Target, the LWR-salt protein from Halolamina: MKAAYVFEAKFRVEAPGVAFDPNRFETTLRLFAPVPGVEPGAERIDWLFFRDRLWRGEIGDESSLRDAASDWLGVEVVSLSFSELRADEEYLDALKAEIDRDLSRFNAENVDEVLHQYLGSSIHAVDTEAV

Starting nanobody, numbered sequentially along the chain: QVQLVESGGGVVQPGRSLRLSCAASGFTFSNYVMGWYRQAPGKQRELVARIYPIPGKTNYADSVKGRFTISRDNSKNTMYLQMNSLKPEDTAVYYCAARDLHEFGGGYGYWGQGTQVTVSS

The two are predicted to dock like this:
């Protein structure tokens, strides 16, 4: 099973003695999601990323995630936006099951409400190879 | 199929120079951060130099700053390491490595077989 949080990053390119025209570009970043319910190491993404970082399909604390993207890309990211959770059906089923296992952890009436609160309508089910 | 092939290693005297090359295939080279790593006998593999696809962005280990220069030619899908003023402590197997710039938080997914550099009298 596979899933990724997909982001669009807009960045600026500058270097000493080099003039870029245009100097602003866009790219996509994929952040692969761990198996739901598995606790990662300290430096790794938690399966609860959607709860901690997203709200209604948008990044809650853009500046923090944008800074991390800048360090990763080696350029200044000027904006970062969430596009979708891209996942296969096996992953989505496992995610829903894990949310349902401890629904009281989430401030919602049911699993579909949890997903909508954080991801909005931005879930894209694909075959595993397309993640 | 992804391949990274190092070349240019050899045996040289201290104070001399070598130029390593890494030929890459099987991926869009301009999307990848490229790096040189080395491993001396009995030691852990360590970063030597890293070059981003963005012009002007490089990183060097402190032990090689001012002596080594990393570069890339995207038209030839090739990364280089110019190693000047070589010292016996530079003796190691040197590895080419690549990571996908677009896989946020990912690791170096591709590695070459390595090329031996030996600096001795």
């Amino acid at each position: 099973m596979k899933a990724a949080y997909v982001f669009e990053a807009k960045f600026r390119v500058e270097a000493p003695g080099v003039a870029f025209d245009p100097n602003r570009f866009e790219t996509t970043l994929r952040l692969f999601a761990p198996v739901p319910g598995v606790e990662p190491g300290a430096e790794r993404i938690d399966w609860l990323f959607f709860r901690d970082r997203l709200w209604r399909g948008e990044i809650g604390d853009e500046s923090s995630l944008r800074d991390a993207a800048s360090d990763w890309l080696g350029v200044e990211v000027v904006s970062l936006s969430f596009s979708e959770l891209r996942a296969d059906e096996e992953y989505l089923d496992a995610l829903k099951a894990e949310i349902d296992r401890d629904l009281s952890r989430f401030n919602a009436e049911n699993v579909d409400e949890v997903l909508h609160q954080y991801l909005g309508s931005s879930i894209h089910a694909v075959d595993t190879e397309a993640v | 199929q992804v391949q990274l092939v190092e070349s240019g290693g050899g045996v040289v005297q201290p104070g001399r120079s070598l130029r390593l090359s890494c030929a890459a295939s099987g991926f869009t080279f301009s999307n990848y951060v490229m790096g040189w790593y080395r491993q001396a006998p009995g030691k852990q593999r360590e970063l030597v130099a890293r070059i981003y696809p963005i012009p002007g962005k490089t990183n060097y280990a402190d032990s090689v700053k001012g002596r080594f220069t990393i570069s890339r030619d995207n038209s030839k899908n090739t990364m280089y390491l110019q190693m000047n003023s070589l010292k016996p402590e530079d003796t190691a197997v040197y590895y080419c490595a690549a990571r996908d710039l677009h896989e946020f938080g990912g690791g170096y997914g591709y590695w070459g077989q390595g090329t031996q550099v030996t600096v001795s009298s």

All structures and binding changes here are computed predictions, and none has been confirmed by measurement.

Q: In the nanobody, Y52 rests on target L73 and G74, P55 has no steady contact, and F104 nestles among target L29, L31, L65, A68, A69 and W72. What does Y52R+P55A+F104I do?

A: Computed binding goes down sharply, and the variant cannot be placed reliably on the target. Losing two aromatic rings from a largely nonpolar surface is a likely cause, though the replacements cannot be judged separately.

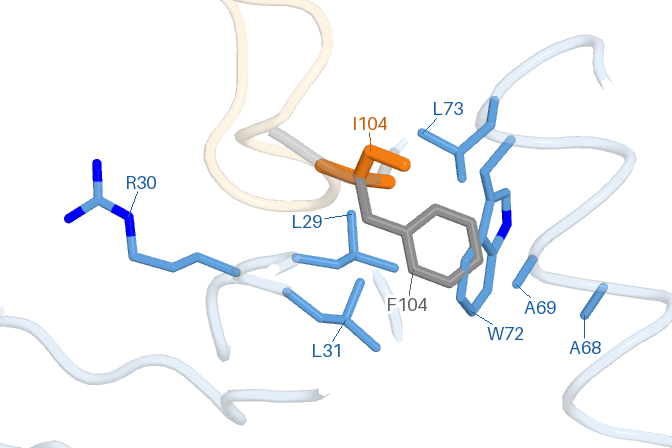
F104I near target L29, L31 and W72, with the old side chain gray, the new one orange and target residues blue. Each close-up shows one of several predicted models, with close polar atoms joined by dashes; the discussion ignores those that don't recur across predictions.

Q: Binder H102 hydrogen-bonds to target T27 and, like F104, pairs its backbone with that of target R30. How does Y52S+H102L+F104I fare?

A: It is far inferior by the score to the parent sequence, the best design so far. No dependable binding geometry emerges, perhaps because two contacts shrink while leucine cannot supply the histidine's side-chain hydrogen bond.

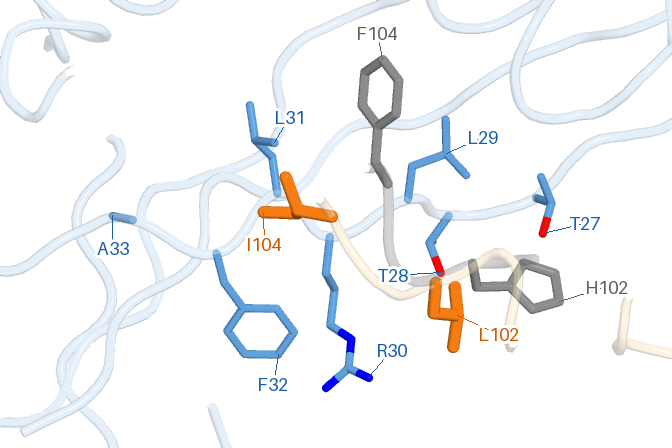
F104I+H102L overlaid on the parent's pose, beside target T27, L29, R30 and L31.

Q: Binder L101 lies against target L73 and makes a backbone hydrogen bond to target W72, which binder G105 only grazes. What comes of L101Y+G105W?

A: Computed binding drops steeply, leaving the complex uncertain. Two bulkier residues may be hard for the CDR3 loop to accommodate in this sequence, but there are no trustworthy contacts to show it.

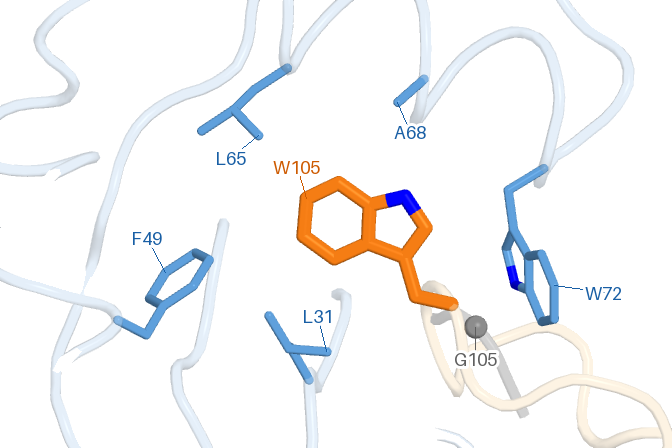
G105W beside target L31, L65, A68 and W72.

Q: The binder's CDR2 loop covers target L73, G74 and V75 with Y52, I54 and K57. What happens with Y52V+I54E+K57Y?

A: The variant is far inferior by the score and finds no convincing position. A smaller residue at 52 and a charge beside nonpolar target V75 could both contribute.

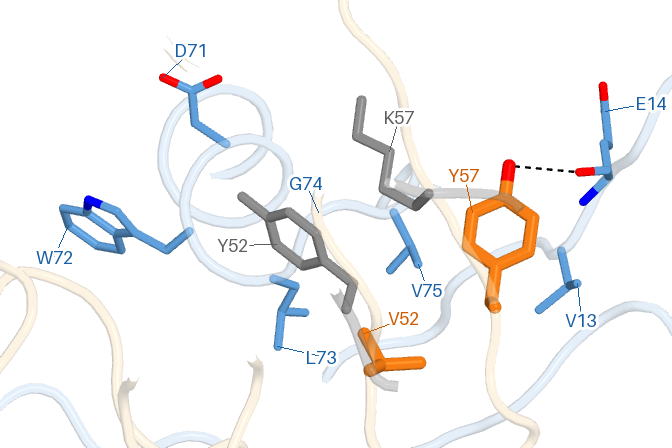
Y52V+K57Y near target L73, G74 and V75.

Q: Binder R99 leans on target W72. What is the effect of R99L alone?

A: Computed binding goes down a long way, with no reliable docking. Arginine can lay its long, flat-tipped, charged side chain against a tryptophan ring, and leucine probably lacks the reach or polarity to substitute.

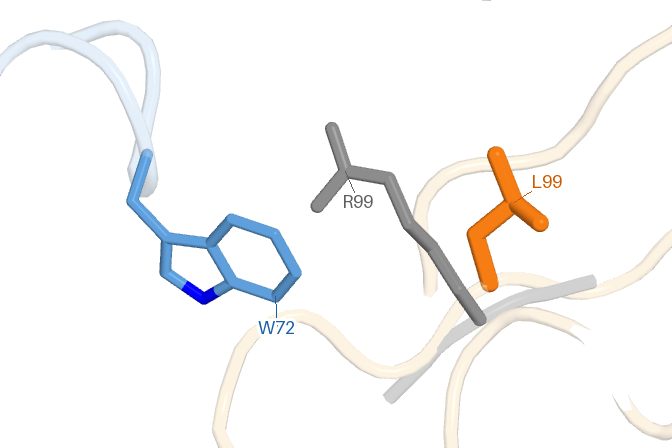
R99L overlaid on the parent's pose, next to target W72.

Q: Binder G105 skims target W72, and G107 has no lasting partner. How does G105W+G107E compare?

A: It is inferior by the score. W105 reaches target L31, I45, L65 and A68, while E107 lands near target E43. Repulsion between the two negative charges, or lost glycine flexibility, may outweigh the added packing.

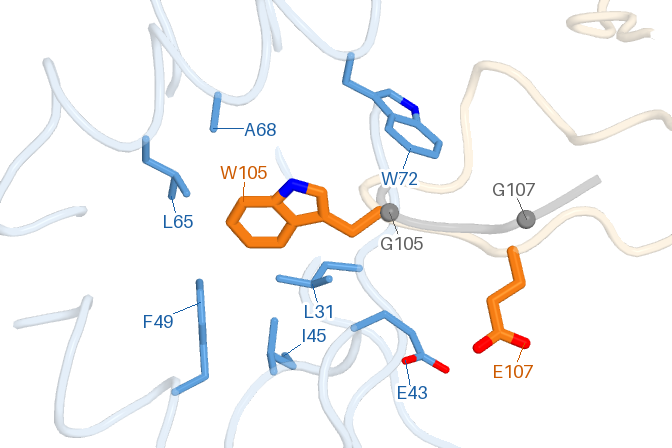
G105W+G107E with target L31, E43, I45, L65 and A68.

Q: What about H102Q+F104I+G105Y, which alters the binder's partner for target T27, the ring between the target's strand and helix, and the glycine beside target W72?

A: Computed binding goes down. Q102 bonds to target T27 and the T28 backbone, Y105 meets target F32, and binder E103 gains a salt bridge to target R30. However, I104 keeps target L29, L31 and W72 while losing helix residues L65, A68 and A69. The new contacts apparently cannot make up for that packing.

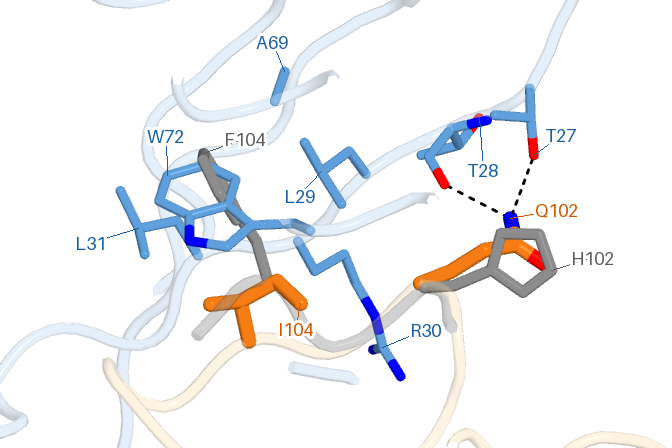
F104I+H102Q among target T27, T28, L29, L31 and W72.

Q: Binder Y52 lies over target L73 and G74. What does Y52K do by itself?

A: By the score it is far inferior, and its placement is unresolved. This uncharged patch seems to suit a broad ring better than a flexible, charged chain.

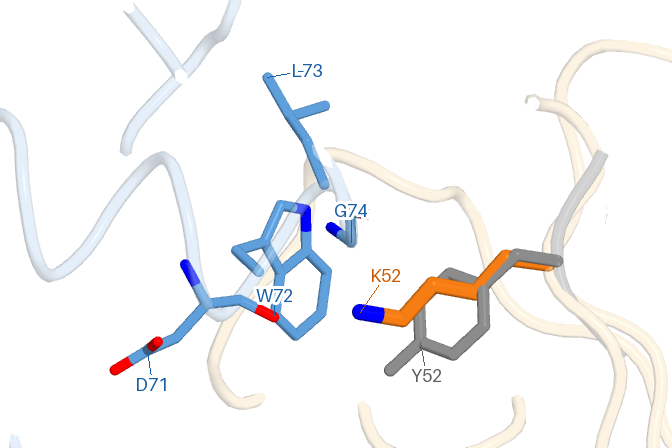
Y52K overlaid on the parent's pose, near target D71, L73 and G74.

Q: Binder L101 contacts target W72 and L73. How does L101V fare?

A: Computed binding is essentially unchanged, and the starting design remains the parent sequence. V101 preserves both the backbone bond and the packing, which suggests that a smaller nonpolar residue is enough here.

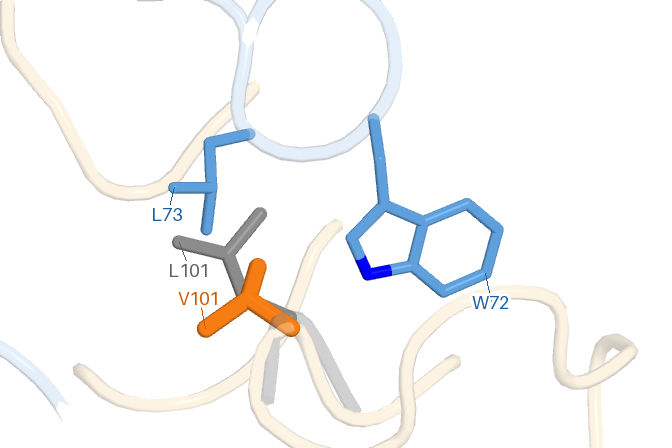
L101V beside target W72 and L73.

Q: Binder D100 brushes target R30 and W72, E103 rests on target F32, and F104 fills a nonpolar pocket. What follows from D100E+E103V+F104K?

A: Computed binding falls heavily, and no credible complex is predicted. Burying lysine's charge among the target's leucines is the likeliest problem, although the other replacements may contribute.

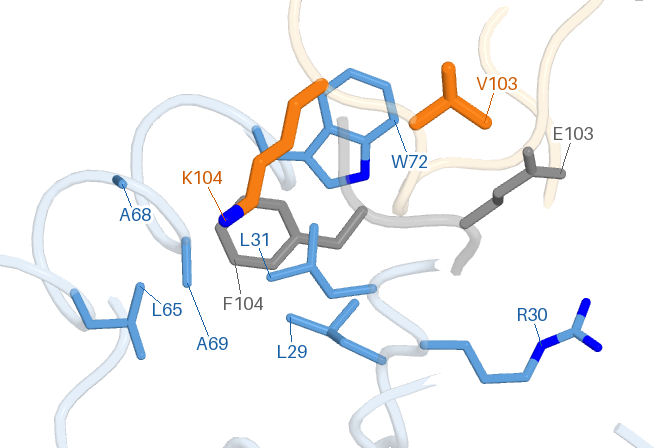
F104K+E103V overlaid on the parent's pose, with target L29, L31, L65 and W72.

Q: Binder P55 has no steady hold on the target, and G105 only light contact with target W72. What does P55L+G105S bring?

A: Computed binding goes up, and this variant becomes the parent sequence. L55 settles against target V13 and F20, while S105 still only grazes W72. Binder I54 now meets target F11, R99 bonds to the target W72 backbone, and E103 forms a salt bridge with target R30. The wider nonpolar contact from CDR2 plausibly helps.

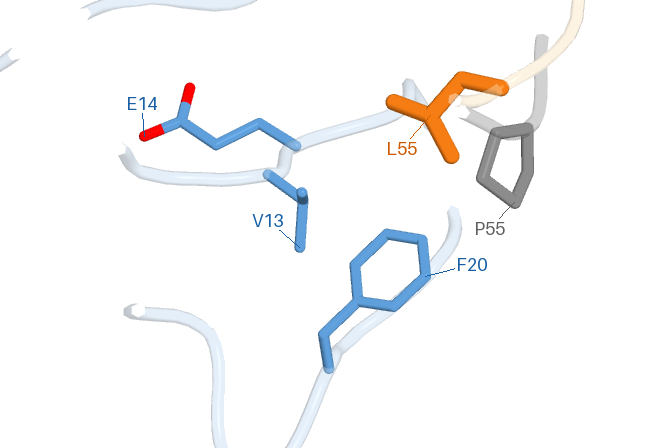
P55L near target V13, E14 and F20.

Q: Binder L55 now touches target V13 and F20, and E103 engages target R30, F32 and W72. How does L55K+E103M compare?

A: It is far inferior by the score, with no settled pose. Lysine brings charge to a nonpolar patch and methionine cannot form the salt bridge, so either could be responsible.

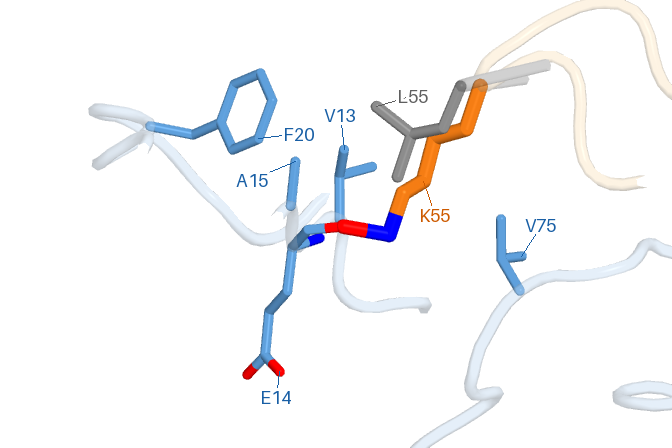
L55K near target V13, F20 and V75.

Q: Binder S105 makes only glancing contact with target W72. What happens when S105G restores the glycine?

A: The variant is superior by the score, so the parent sequence now carries P55L alone, which credits the earlier gain to leucine. G105 touches just as lightly, and the E103 salt bridge disappears along with the hydrogen bonds from binder R99 and E103 to target W72. These contacts do not explain the improvement.

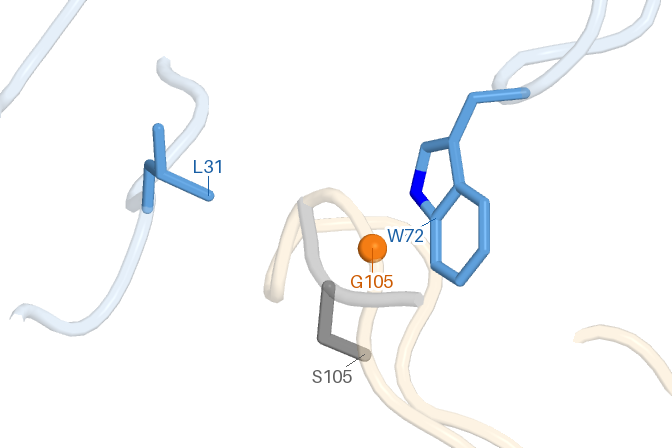
S105G beside target L31 and W72.

Q: With binder L55 on target V13 and F20, L101 on target W72 and L73, and G105 close to that W72, what does L55A+L101Y+G105W do?

A: Computed binding goes up, and all three replacements pass into the parent sequence. A55 only brushes target V13 and V75, Y101 keeps the leucine's contacts, and W105 spreads over target L31, I45, L65, A68 and W72. That added packing probably drives the gain. Yet L101Y+G105W fares very poorly with proline at 55, so the pair depends on its background, possibly because alanine lets CDR2 adjust.

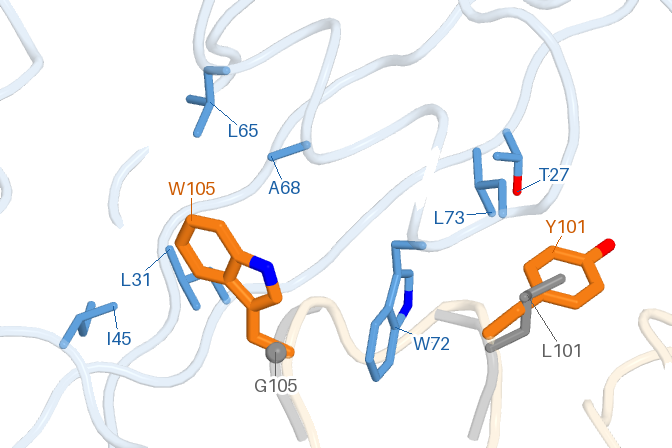
G105W+L101Y among target L31, I45, L65, A68, W72 and L73.

Q: Binder D100 scarcely reaches target W72, while H102 hydrogen-bonds to target T27 and R30. What is the result of D100L+H102I?

A: Computed binding goes down markedly, and the binder's position becomes uncertain. Isoleucine cannot make the side-chain bond to target T27, and the aspartate may have a role in shaping the loop.

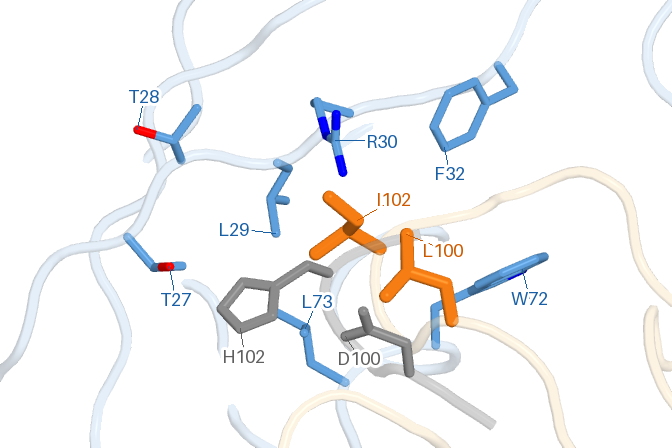
H102I+D100L near target T27, R30 and W72.

Q: Binder Y52 now bonds to the backbone of target D71 besides covering L73 and G74, and binder E103 lies on target F32. How does Y52W+E103V fare?

A: It is inferior by the score. W52 keeps the packing but bonds to the backbone of target W72 instead, and V103 stays on target F32 while adding a backbone bond to W72. Little is visibly lost, so the cause is unclear, though tyrosine may fit the helix end better.

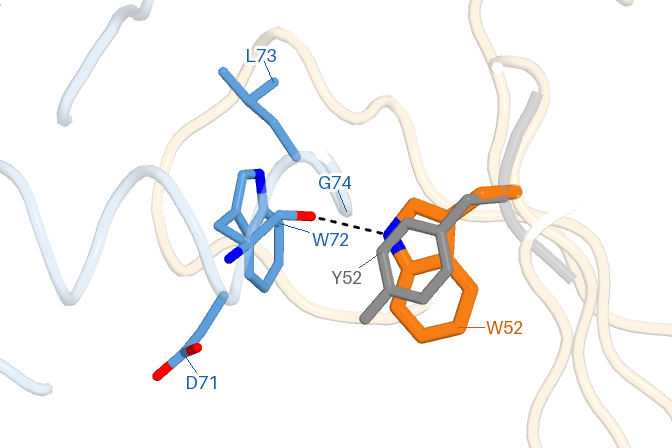
Y52W beside target D71, W72, L73 and G74.

Q: What does Y52S+H102L+W105F do, given that binder Y52 covers target L73 and G74, H102 bonds to target T27, and W105 spans target L31, I45 and the helix?

A: Computed binding plunges, and the nanobody shifts on the target. S52 bonds to the backbone at target D71 and W72 but loses the ring's packing, L102 touches target T27 without a hydrogen bond, and F105 retains only target L31. Binder I54 also leaves target F11. New contacts from binder V33 and R50 to target W72 seem insufficient to offset these losses.

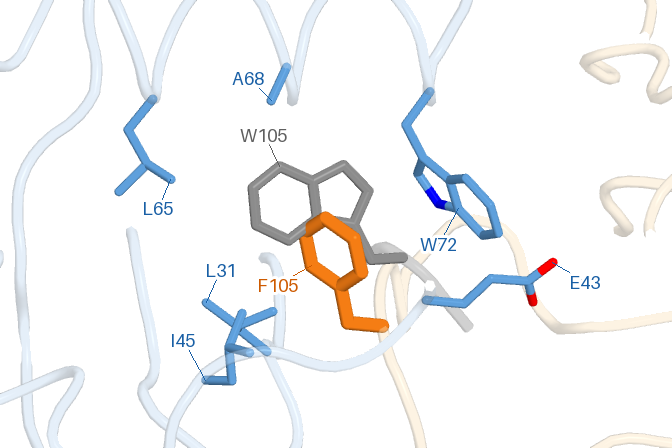
W105F among target L31, I45, L65, A68 and W72.

Q: Binder R99 still rests against target W72. What comes of R99V?

A: The variant is far inferior by the score and has no dependable pose. As with leucine, a shorter nonpolar side chain appears unable to stand in for arginine.

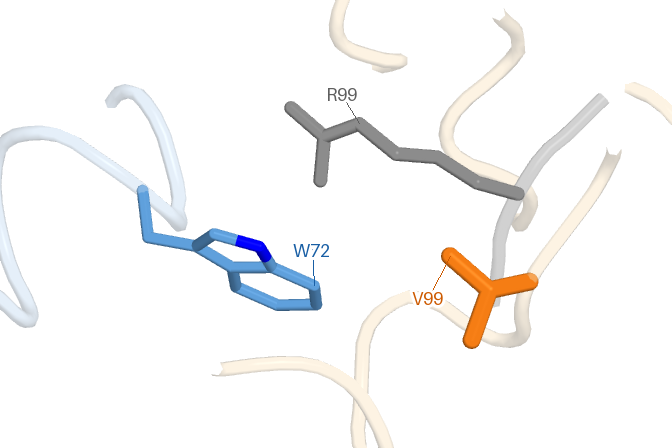
R99V next to target W72.

The best design overall carries P55A+L101Y+G105W and is far superior to the start by the score, with a confidently predicted interface: QVQLVESGGGVVQPGRSLRLSCAASGFTFSNYVMGWYRQAPGKQRELVARIYPIAGKTNYADSVKGRFTISRDNSKNTMYLQMNSLKPEDTAVYYCAARDYHEFWGGYGYWGQGTQVTVSS

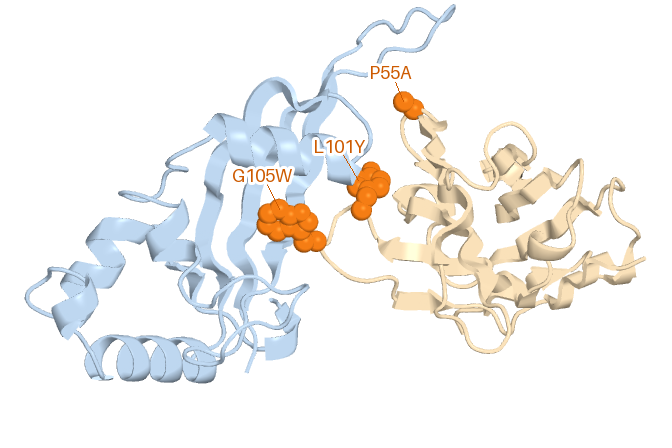
The whole final complex, with the target pale blue, the binder pale orange and side chains that differ from the start as orange spheres.

Against this target, the predictions favor large aromatic residues at binder 104 and 105, covering the nonpolar surface between target L29 and L31 and the helix bearing L65, A68 and W72. Phenylalanine suits 104, and tryptophan suits 105 when accompanied by A55 and Y101. They also favor arginine at 99 against target W72, tyrosine at 52 over target L73 and G74, and a hydrogen-bonding residue such as histidine at 102, with the CDR3 backbone paired to target R30.

Position 101 can take leucine, valine or, in a suitable background, tyrosine, and nonpolar residues suit 54 and 55. The predictions argue against aliphatic replacements at 99 and lysine at 52. Less directly, since the evidence comes from combined replacements, they disfavor a smaller residue at 104, aliphatic residues at 102, charges at 54, 55 or 104, and an acidic residue at 107 near target E43.